# Side-chain swaps in a minibinder against a STAS/SEC14 domain protein

The target is a STAS/SEC14 domain-containing protein from Hymenobacteraceae: MQVYFKNNNVTFLYDKEAKLGKAVWRGRLQGPELREAYLLLLDMIDRFALTRWLADDRLMEAISPADLRWSLEVYVPRVASSALLRMARLPSQFEENLQSVEVMIDKGHTYDLNLLFRDFSDEQEALAWLMEPL

The starting design is a 94-residue minibinder: MKKFSLGDYEVILRGIPYGDEEYSVFRVRKKSADEEDDEENEAILVMSKKRILVRYMGELYIFKYSEDDEDLEDLPDEEKVEKAVELAEKLFNQ

Predicted starting complex, target first:
């Protein structure tokens, strides 16, 4: 996989041939920094027409209520209108993050019946599922 | 989505509104570039009120503006595009 973008809080990776993206999230992101990261992520998904996505949220801390509202109104609909067909998540160890992302996933289900979501505790199992034939 | 042509560059601008705020996302590309050479000749920019984040060849560049400066989101689209091209050009020519 190639690096699309990396900083202290996020690493975005992609594989053009597999149409696979991966986001590794770390720590607490808020306000402009979180929203910028989401917008760059959307650009990567659209630019490479990614169909498979691995969200590594294990070290991602809570999302603020204001950022959650922004995500539900801006980010989630744009993910739902993308080429993504499968999303695997390695869930956060932080309960507040888990609750926020569950709200985002539930919202996403109201838009796109073709996008499949699954949680995994093991990255290799998540990758094996993502790489199954579409 | 709006398209601009400025000098040697093509620019795609997408405004992302939320309430009374707006982020702008730019794709700035040299007109001489082809699809196979995109990364060296292309930059992605995300503009918010007081900062511009630029992604170029896998690296991130952050340009911050003071609270005394005019909010970037209030600029006319042509001025936003000019600023985006200015920053991208500096990175292309380094």
């Amino acid at each position: 996989m190639q690096v699309y973008f990396k900083n202290n809080n996020v690493t975005f990776l992609y594989d053009k041939e597999a149409k696979l993206g991966k986001a590794v999230w770390r720590g607490r992101l808020q306000g402009p920094e979180l929203r910028e990261a989401y917008l760059l992520l959307l650009d990567m998904i659209d630019r490479f027409a990614l169909t498979r996505w691995l969200a590594d949220d294990r070290l991602m801390e809570a999302i603020s209520p204001a950022d959650l509202r922004w995500s539900l109104e801006v980010y989630v609909p744009r993910v739902a209108s993308s080429a993504l067909l499968r999303m695997a998540r390695l869930p956060s160890q932080f309960e507040e993050n888990l609750q926020s992302v569950e709200v985002m996933i539930d919202k996403g289900h109201t838009y796109d019946l073709n996008l499949l979501f699954r949680d995994f505790s093991d990255e290799q199992e998540a990758l094996a599922w993502l790489m199954e034939p579409l | 989505m709006k398209k601009f042509s400025l000098g040697d560059y093509e620019v795609i601008l997408r405004g992302i509104p939320y309430g009374d705020e707006e982020y702008s996302v730019f794709r700035v590309r040299k007109k001489s570039a082809d699809e196979e050479d995109d990364e060296e000749n292309e930059a992605i920019l995300v503009m918010s009120k007081k900062r511009i984040l630029v992604r170029y060849m896998g690296e991130l560049y952050i340009f911050k503006y003071s609270e005394d400066d005019e909010d970037l989101e209030d600029l006319p689209d042509e001025e936003k595009v000019e600023k985006a091209v200015e920053l991208a050009e500096k990175l292309f020519n380094q």

The binder lays its strands across a mostly helical site. On the target, nonpolar L39 and L40 sit among charged R35, E36, D43, D46 and R47. Target W70, E73, V74 and R78 form one flank, and strand residues Y4 to N7 form another.

All structures and outcomes here come from computation, and none has been measured. Each candidate makes one swap in the template, the best design so far, which is initially the starting design.

## Y23L

Binder Y23, on strand 3, rests against target R35 and L39. With leucine in its place, the candidate is a far poorer predicted binder. The calculation cannot place it reliably on the target, so its contacts are unknown. Leucine is nonpolar but probably lacks the reach and flat face of the ring.

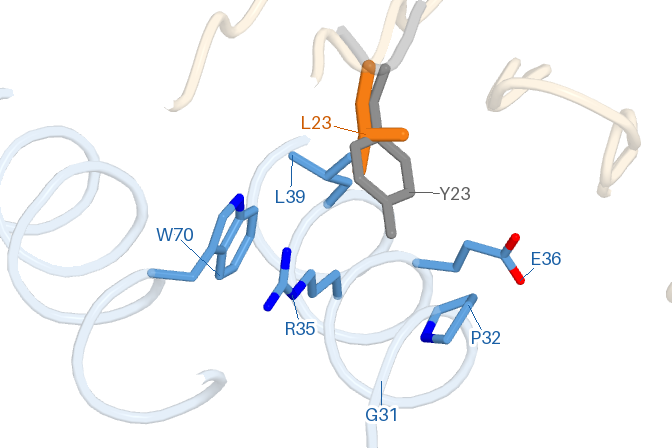
Y23L beside target R35, L39 and W70, with the old side chain gray, the new one orange and target residues blue. The close-ups each come from a single predicted structure, whose polar contacts are dashed; the discussion ignores those that don't recur across predictions.

## V46N

On strand 4, binder V46 touches target L39 and L40. Swapping it for asparagine is strongly disfavored by the calculation, and no dependable bound arrangement emerges. An amide pressed against leucines would likely give up its hydrogen bonds to water without finding replacements.

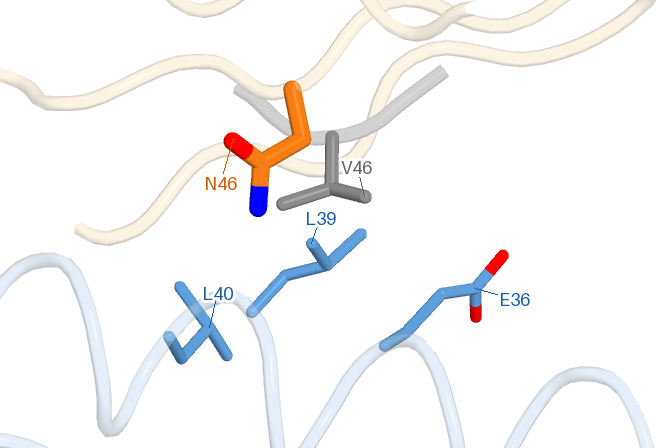
The V46N swap with target E36, L39 and L40.

## L53E

Glutamate replaces binder L53, a strand 5 residue lying against target E36 and L40. Predicted affinity decreases sharply, and the geometry of the complex becomes uncertain. The swap plausibly costs nonpolar contact with target L40 while bringing a negative charge up to target E36.

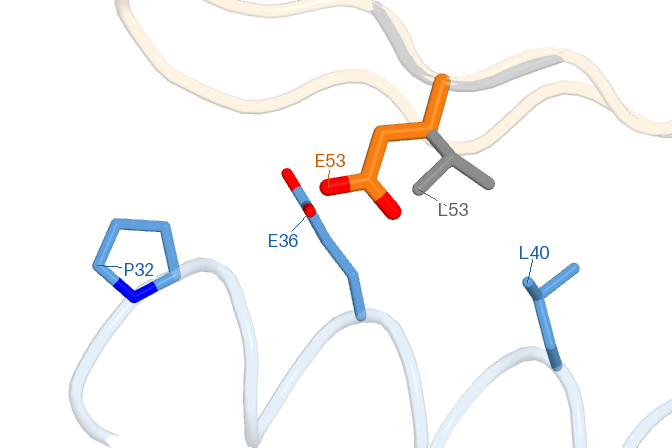
L53E laid onto the earlier design's pose, near target P32, E36 and L40.

## V25D

Binder V25, on strand 3, meets target L39 and here becomes aspartate. This is predicted to weaken binding greatly. There is no trustworthy complex to inspect, but burying a carboxylate against a leucine is generally costly, which may account for the loss.

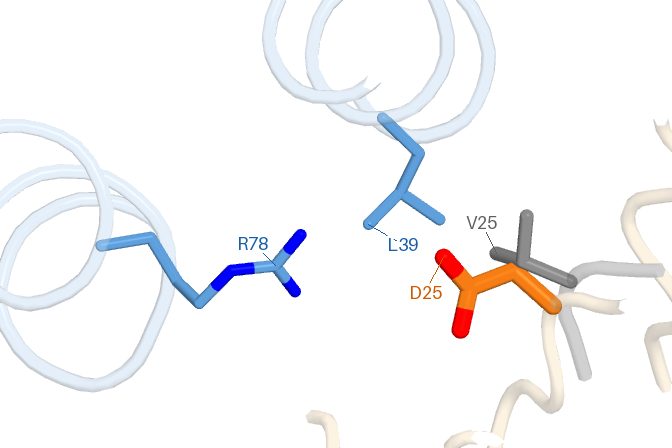
V25D shown with target L39 and R78.

## R55Y

Binder R55, on strand 5, leans on target Y4 and hydrogen-bonds to its backbone, while sitting near the like charge of target R47. Swapping in tyrosine gives a poorer predicted binder, so the starting design remains the template.

The ring contacts target Y4 and F5, but the hydrogen bond is gone. Elsewhere, binder Y23 gains contact with target W70, and binder I44 loses contact with target D43. The rigid ring may shift the fit enough to outweigh any relief from charge repulsion.

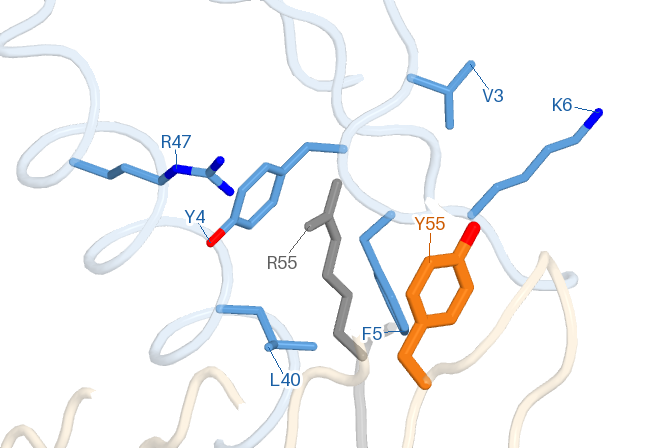
R55Y among target Y4, F5, L40 and R47.

## Y18Q

On strand 2, binder Y18 lies across target W70, E73 and V74. The predicted effect of glutamine here is strongly negative, leaving the binder's placement in doubt. A flexible polar side chain is probably a poor substitute for a broad ring against tryptophan and valine.

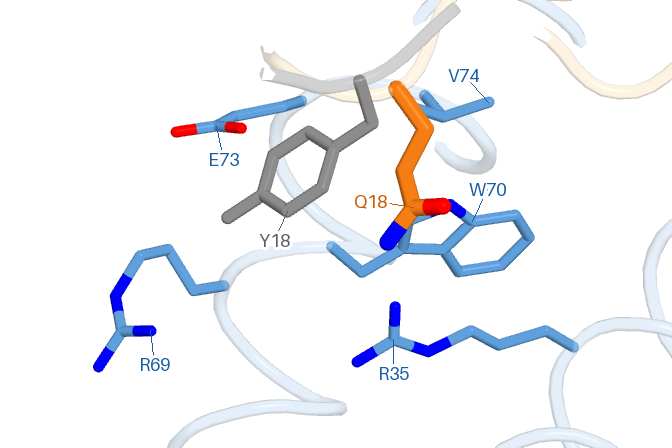
Y18Q next to target W70, E73 and V74.

## I44V

Binder I44, on strand 4, touches target D43, and valine shortens it by one carbon. Predicted affinity increases greatly, and this candidate becomes the template.

Valine still touches target D43, so the contacts do not explain a gain this large. Both residues are beta-branched and suit a strand, and the smaller one may simply let the sheet settle more comfortably against the helix.

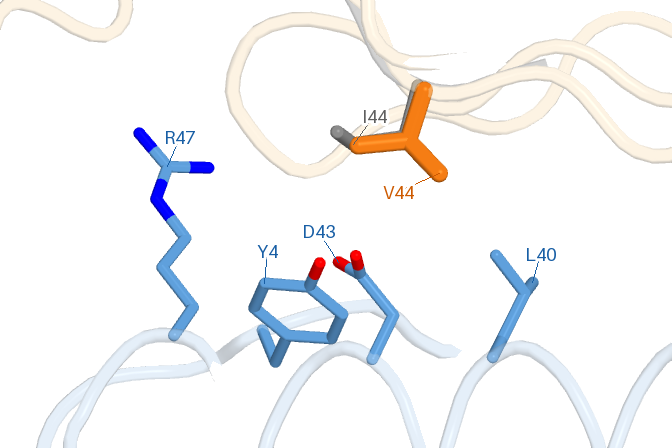
I44V with target Y4, L40, D43 and R47.

## L53N

In the template carrying I44V, asparagine replaces binder L53, the strand 5 neighbor of target E36 and L40. The calculation disfavors this heavily and yields no convincing complex. Since asparagine is neutral, charge repulsion cannot be the whole story at this position. Like glutamate, it probably gives up nonpolar contact and offers nothing useful in return.

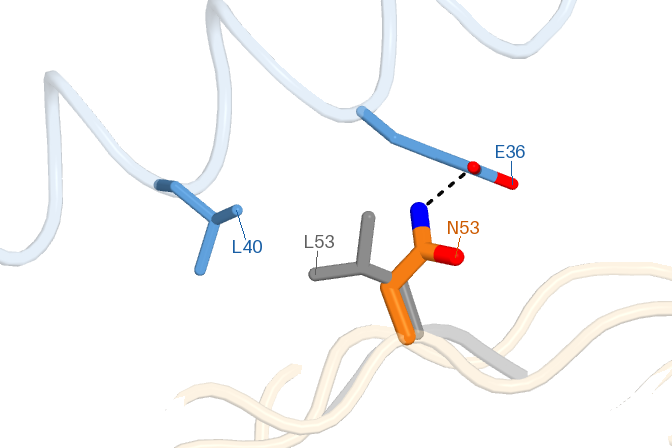
L53N facing target E36 and L40.

## L60E

Binder L60, on strand 6, sits against target F5. Changing it to glutamate is predicted to strengthen binding, and L60E joins I44V in the template.

The glutamate keeps the contact with target F5 and also reaches target N7, forming a hydrogen bond. Binder L53 and R55 now touch target F5 too, and binder R51 settles against its salt-bridge partner, target E36. A polar link at this edge may help seat the neighboring strand.

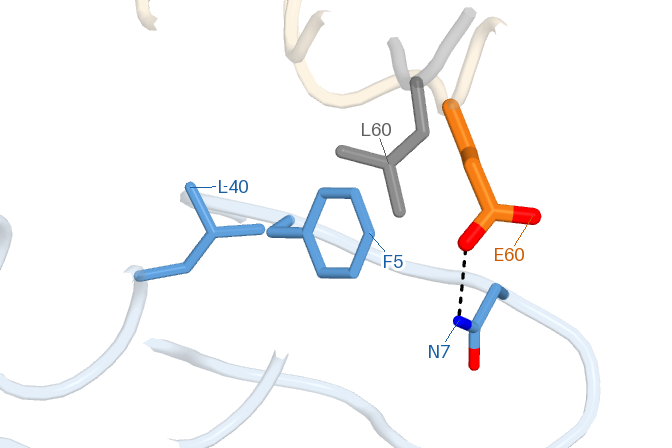
L60E alongside target F5, N7 and L40.

## I16Y

Tyrosine takes the place of binder I16, which contacts target L39 and R78 from strand 2. Predicted affinity is about the same, and the template keeps isoleucine.

The ring retains both partners and adds target L42 and V74, while binder R27 gains a salt bridge to target D46. However, binder V46 loses touch with target L39, as does binder R55 with target L40. The gains and losses may cancel, which is a reason to look beyond the swapped residue.

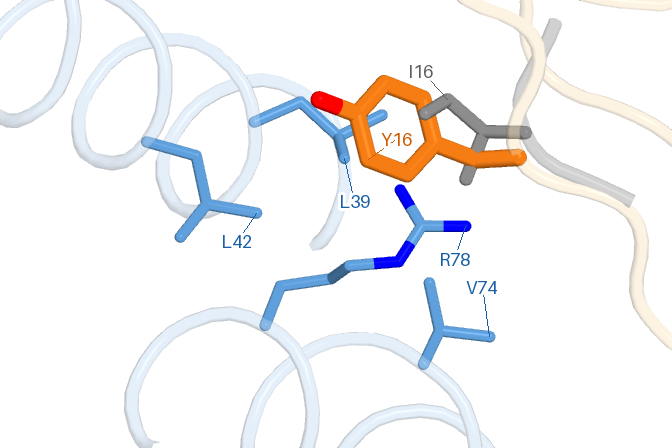
I16Y amid target L39, L42, V74 and R78.

## Y18F

Phenylalanine removes the hydroxyl from binder Y18, the strand 2 residue covering target W70, E73 and V74. The predicted effect is neutral, and the swap is not carried forward. The ring holds the same partners and also meets target R69. Together with the glutamine result, this suggests that the ring matters much more than its hydroxyl.

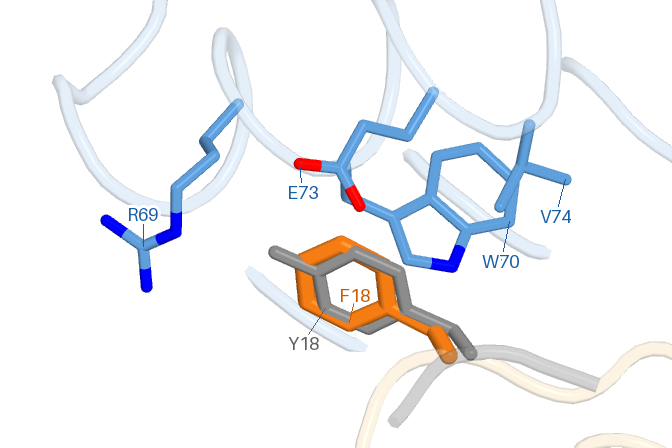
Y18F against target R69, W70, E73 and V74.

## E36D

The binder's own E36 lies in a loop and hydrogen-bonds through its backbone to target R47. Shortening it to aspartate leaves predicted binding essentially unchanged, so the template stands. The hydrogen bond persists, as is reasonable for a link that does not use the binder's side chain.

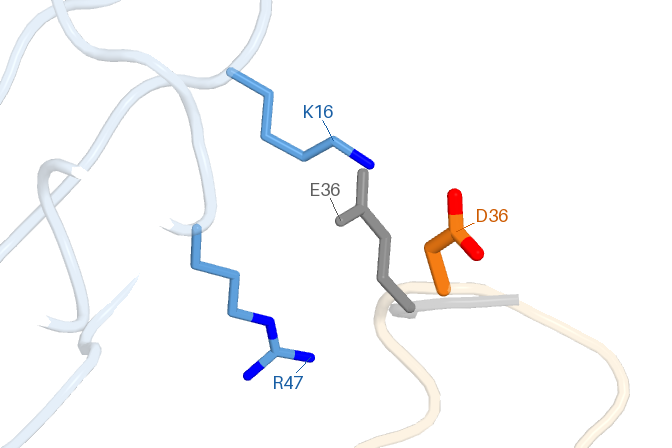
Binder swap E36D near target K16 and R47.

## R27W

Binder R27, on strand 3, forms a salt bridge with target D43 in the current template and lies against the like-charged target R47. The calculation neither favors nor disfavors tryptophan here, and arginine stays.

Tryptophan still touches target R47 but cannot make the salt bridge. Target R47 also loses its salt bridge with binder E42 and its closeness to binder R55. Attractions and repulsions disappear together, perhaps in rough balance.

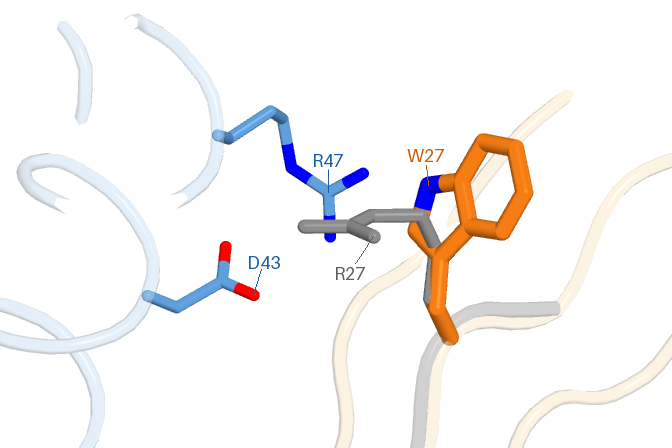
R27W beside target D43 and R47.

## Y23G

Glycine removes the side chain of binder Y23, which extends from strand 3 to target R35 and L39. The result is a much poorer predicted binder, and it is set aside. Glycine makes no consistent contact with the target, and binder I16 loses its hold on target R78. As with leucine, the likely cause is the missing ring, which may also steady nearby contacts.

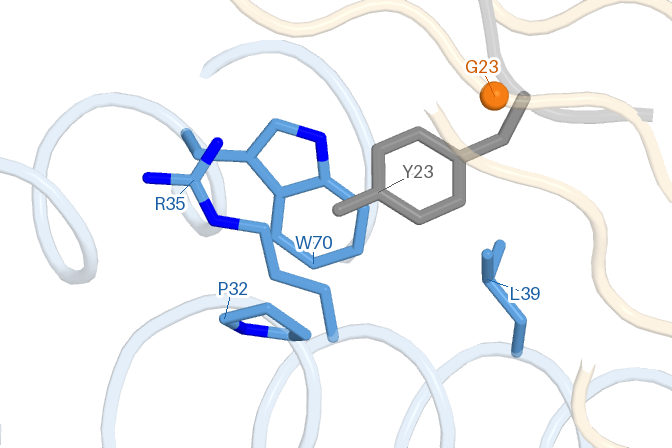
Y23G with target P32, R35, L39 and W70.

## E36W

Binder E36, the loop residue whose backbone bonds to target R47, now becomes tryptophan. Predicted affinity holds roughly level, and the template is unchanged. The backbone hydrogen bond survives both the added bulk and the lost charge, suggesting that this side chain contributes little to the interface.

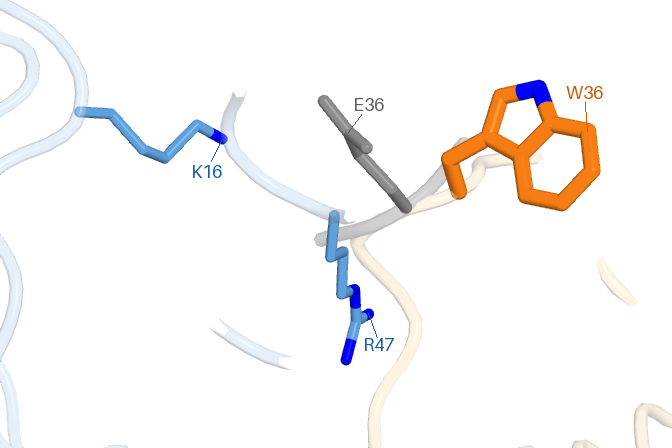
Binder swap E36W shown with target K16 and R47.

## R55A

In this template, binder R55 on strand 5 contacts target Y4, F5 and L40, bonds to the backbone of target Y4 and lies near target R47. Trimming it to alanine makes little predicted difference, and the template retains arginine.

Alanine keeps contact with target F5 and L40 but loses target Y4. The positive charge at this position is gone, and binder R27 no longer holds its charge close to target R47, which may offset the lost hydrogen bond. Tyrosine loses that bond too, so its poorer showing may reflect bulk, although it is judged in a different template.

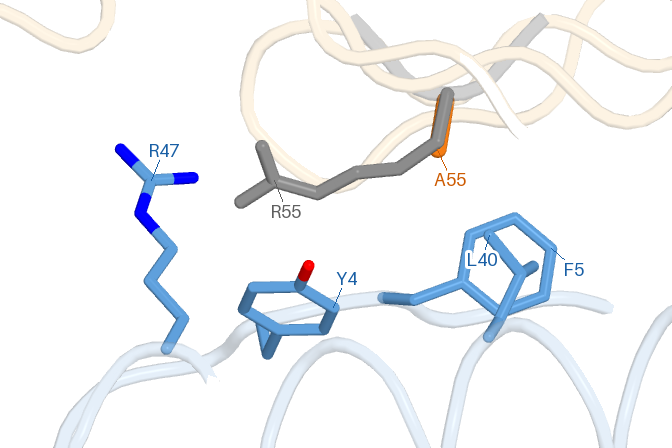
R55A near target Y4, F5, L40 and R47.

## L53K

Lysine replaces binder L53, which now touches target F5, E36 and L40 from strand 5. The candidate is a comparable predicted binder and is not adopted.

Lysine gives up target F5 and L40, but lies along target E36 and forms a salt bridge with it. That pairing probably pays for the lost nonpolar contact, a compensation that neither glutamate nor asparagine can offer. Those swaps are made in earlier templates, so the comparison is imperfect.

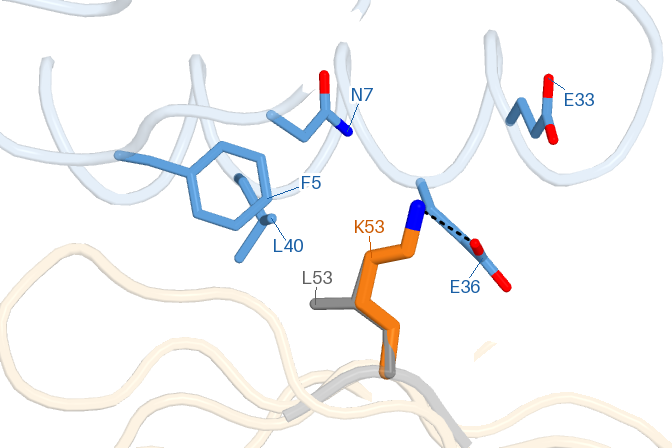
L53K among target F5, E33, E36 and L40.

## Y18L

Binder Y18, spanning target W70, E73 and V74 from strand 2, is swapped for leucine. The predicted effect is negative, and tyrosine stays. Leucine reaches target E73 and V74 but misses target W70. Nonpolar character apparently preserves part of the interaction, while covering the whole patch seems to take a ring.

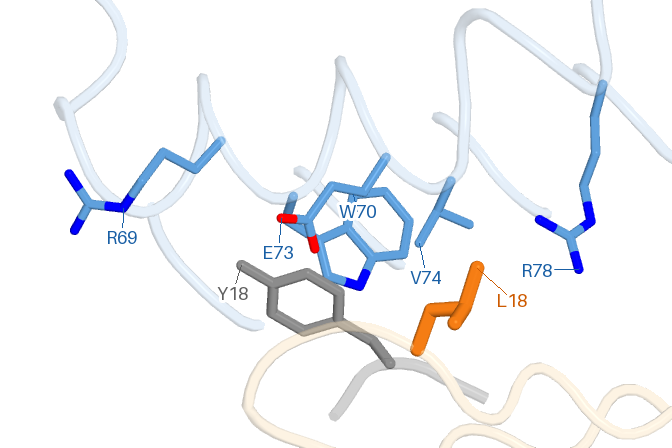
Y18L beside target W70, E73, V74 and R78.

## The resulting design

The best design of the series carries I44V and L60E: MKKFSLGDYEVILRGIPYGDEEYSVFRVRKKSADEEDDEENEAVLVMSKKRILVRYMGEEYIFKYSEDDEDLEDLPDEEKVEKAVELAEKLFNQ

It is a far better predicted binder than the starting design, and its interface is modelled with confidence.

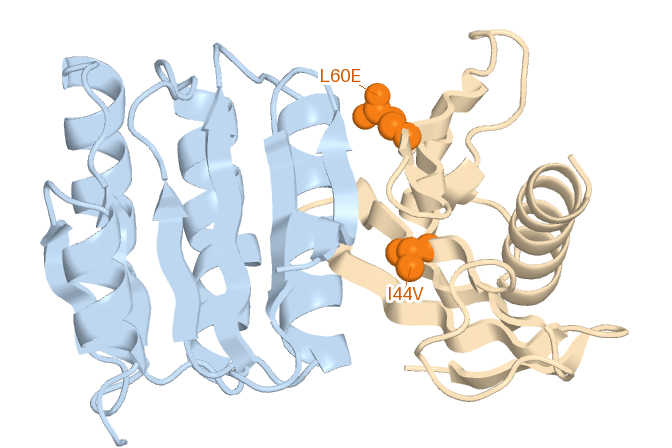
The whole final complex, with the target pale blue, the binder pale orange and the I44V and L60E side chains as orange spheres.

## What this target wants from a binder

The predictions favor a nonpolar center over target L39 and L40, supplied by binder V25, V46 and L53. Beside it they favor aromatic rings: tyrosine at binder position 23 against target R35 and L39, and tyrosine or phenylalanine at position 18 against target W70, E73 and V74. Valine is strongly preferred to isoleucine at binder position 44, and glutamate, which can hydrogen-bond to target N7, is preferred to leucine at position 60.

Modelled salt bridges surround this center, including binder R14 with target D46 and binder R51 with target E33 and E36, though no swap tests those pairs directly. The calculation tolerates binder Y16, W27, D36, W36, K53 and A55 individually, without a clear gain from any.

On the binder, the predictions argue against removing the ring at 18 or 23, placing aspartate at 25 or asparagine at 46, and putting tyrosine at 55. At position 53 they disfavor glutamate and asparagine, and point to a side chain that either covers target L40 or pairs with the charge of target E36.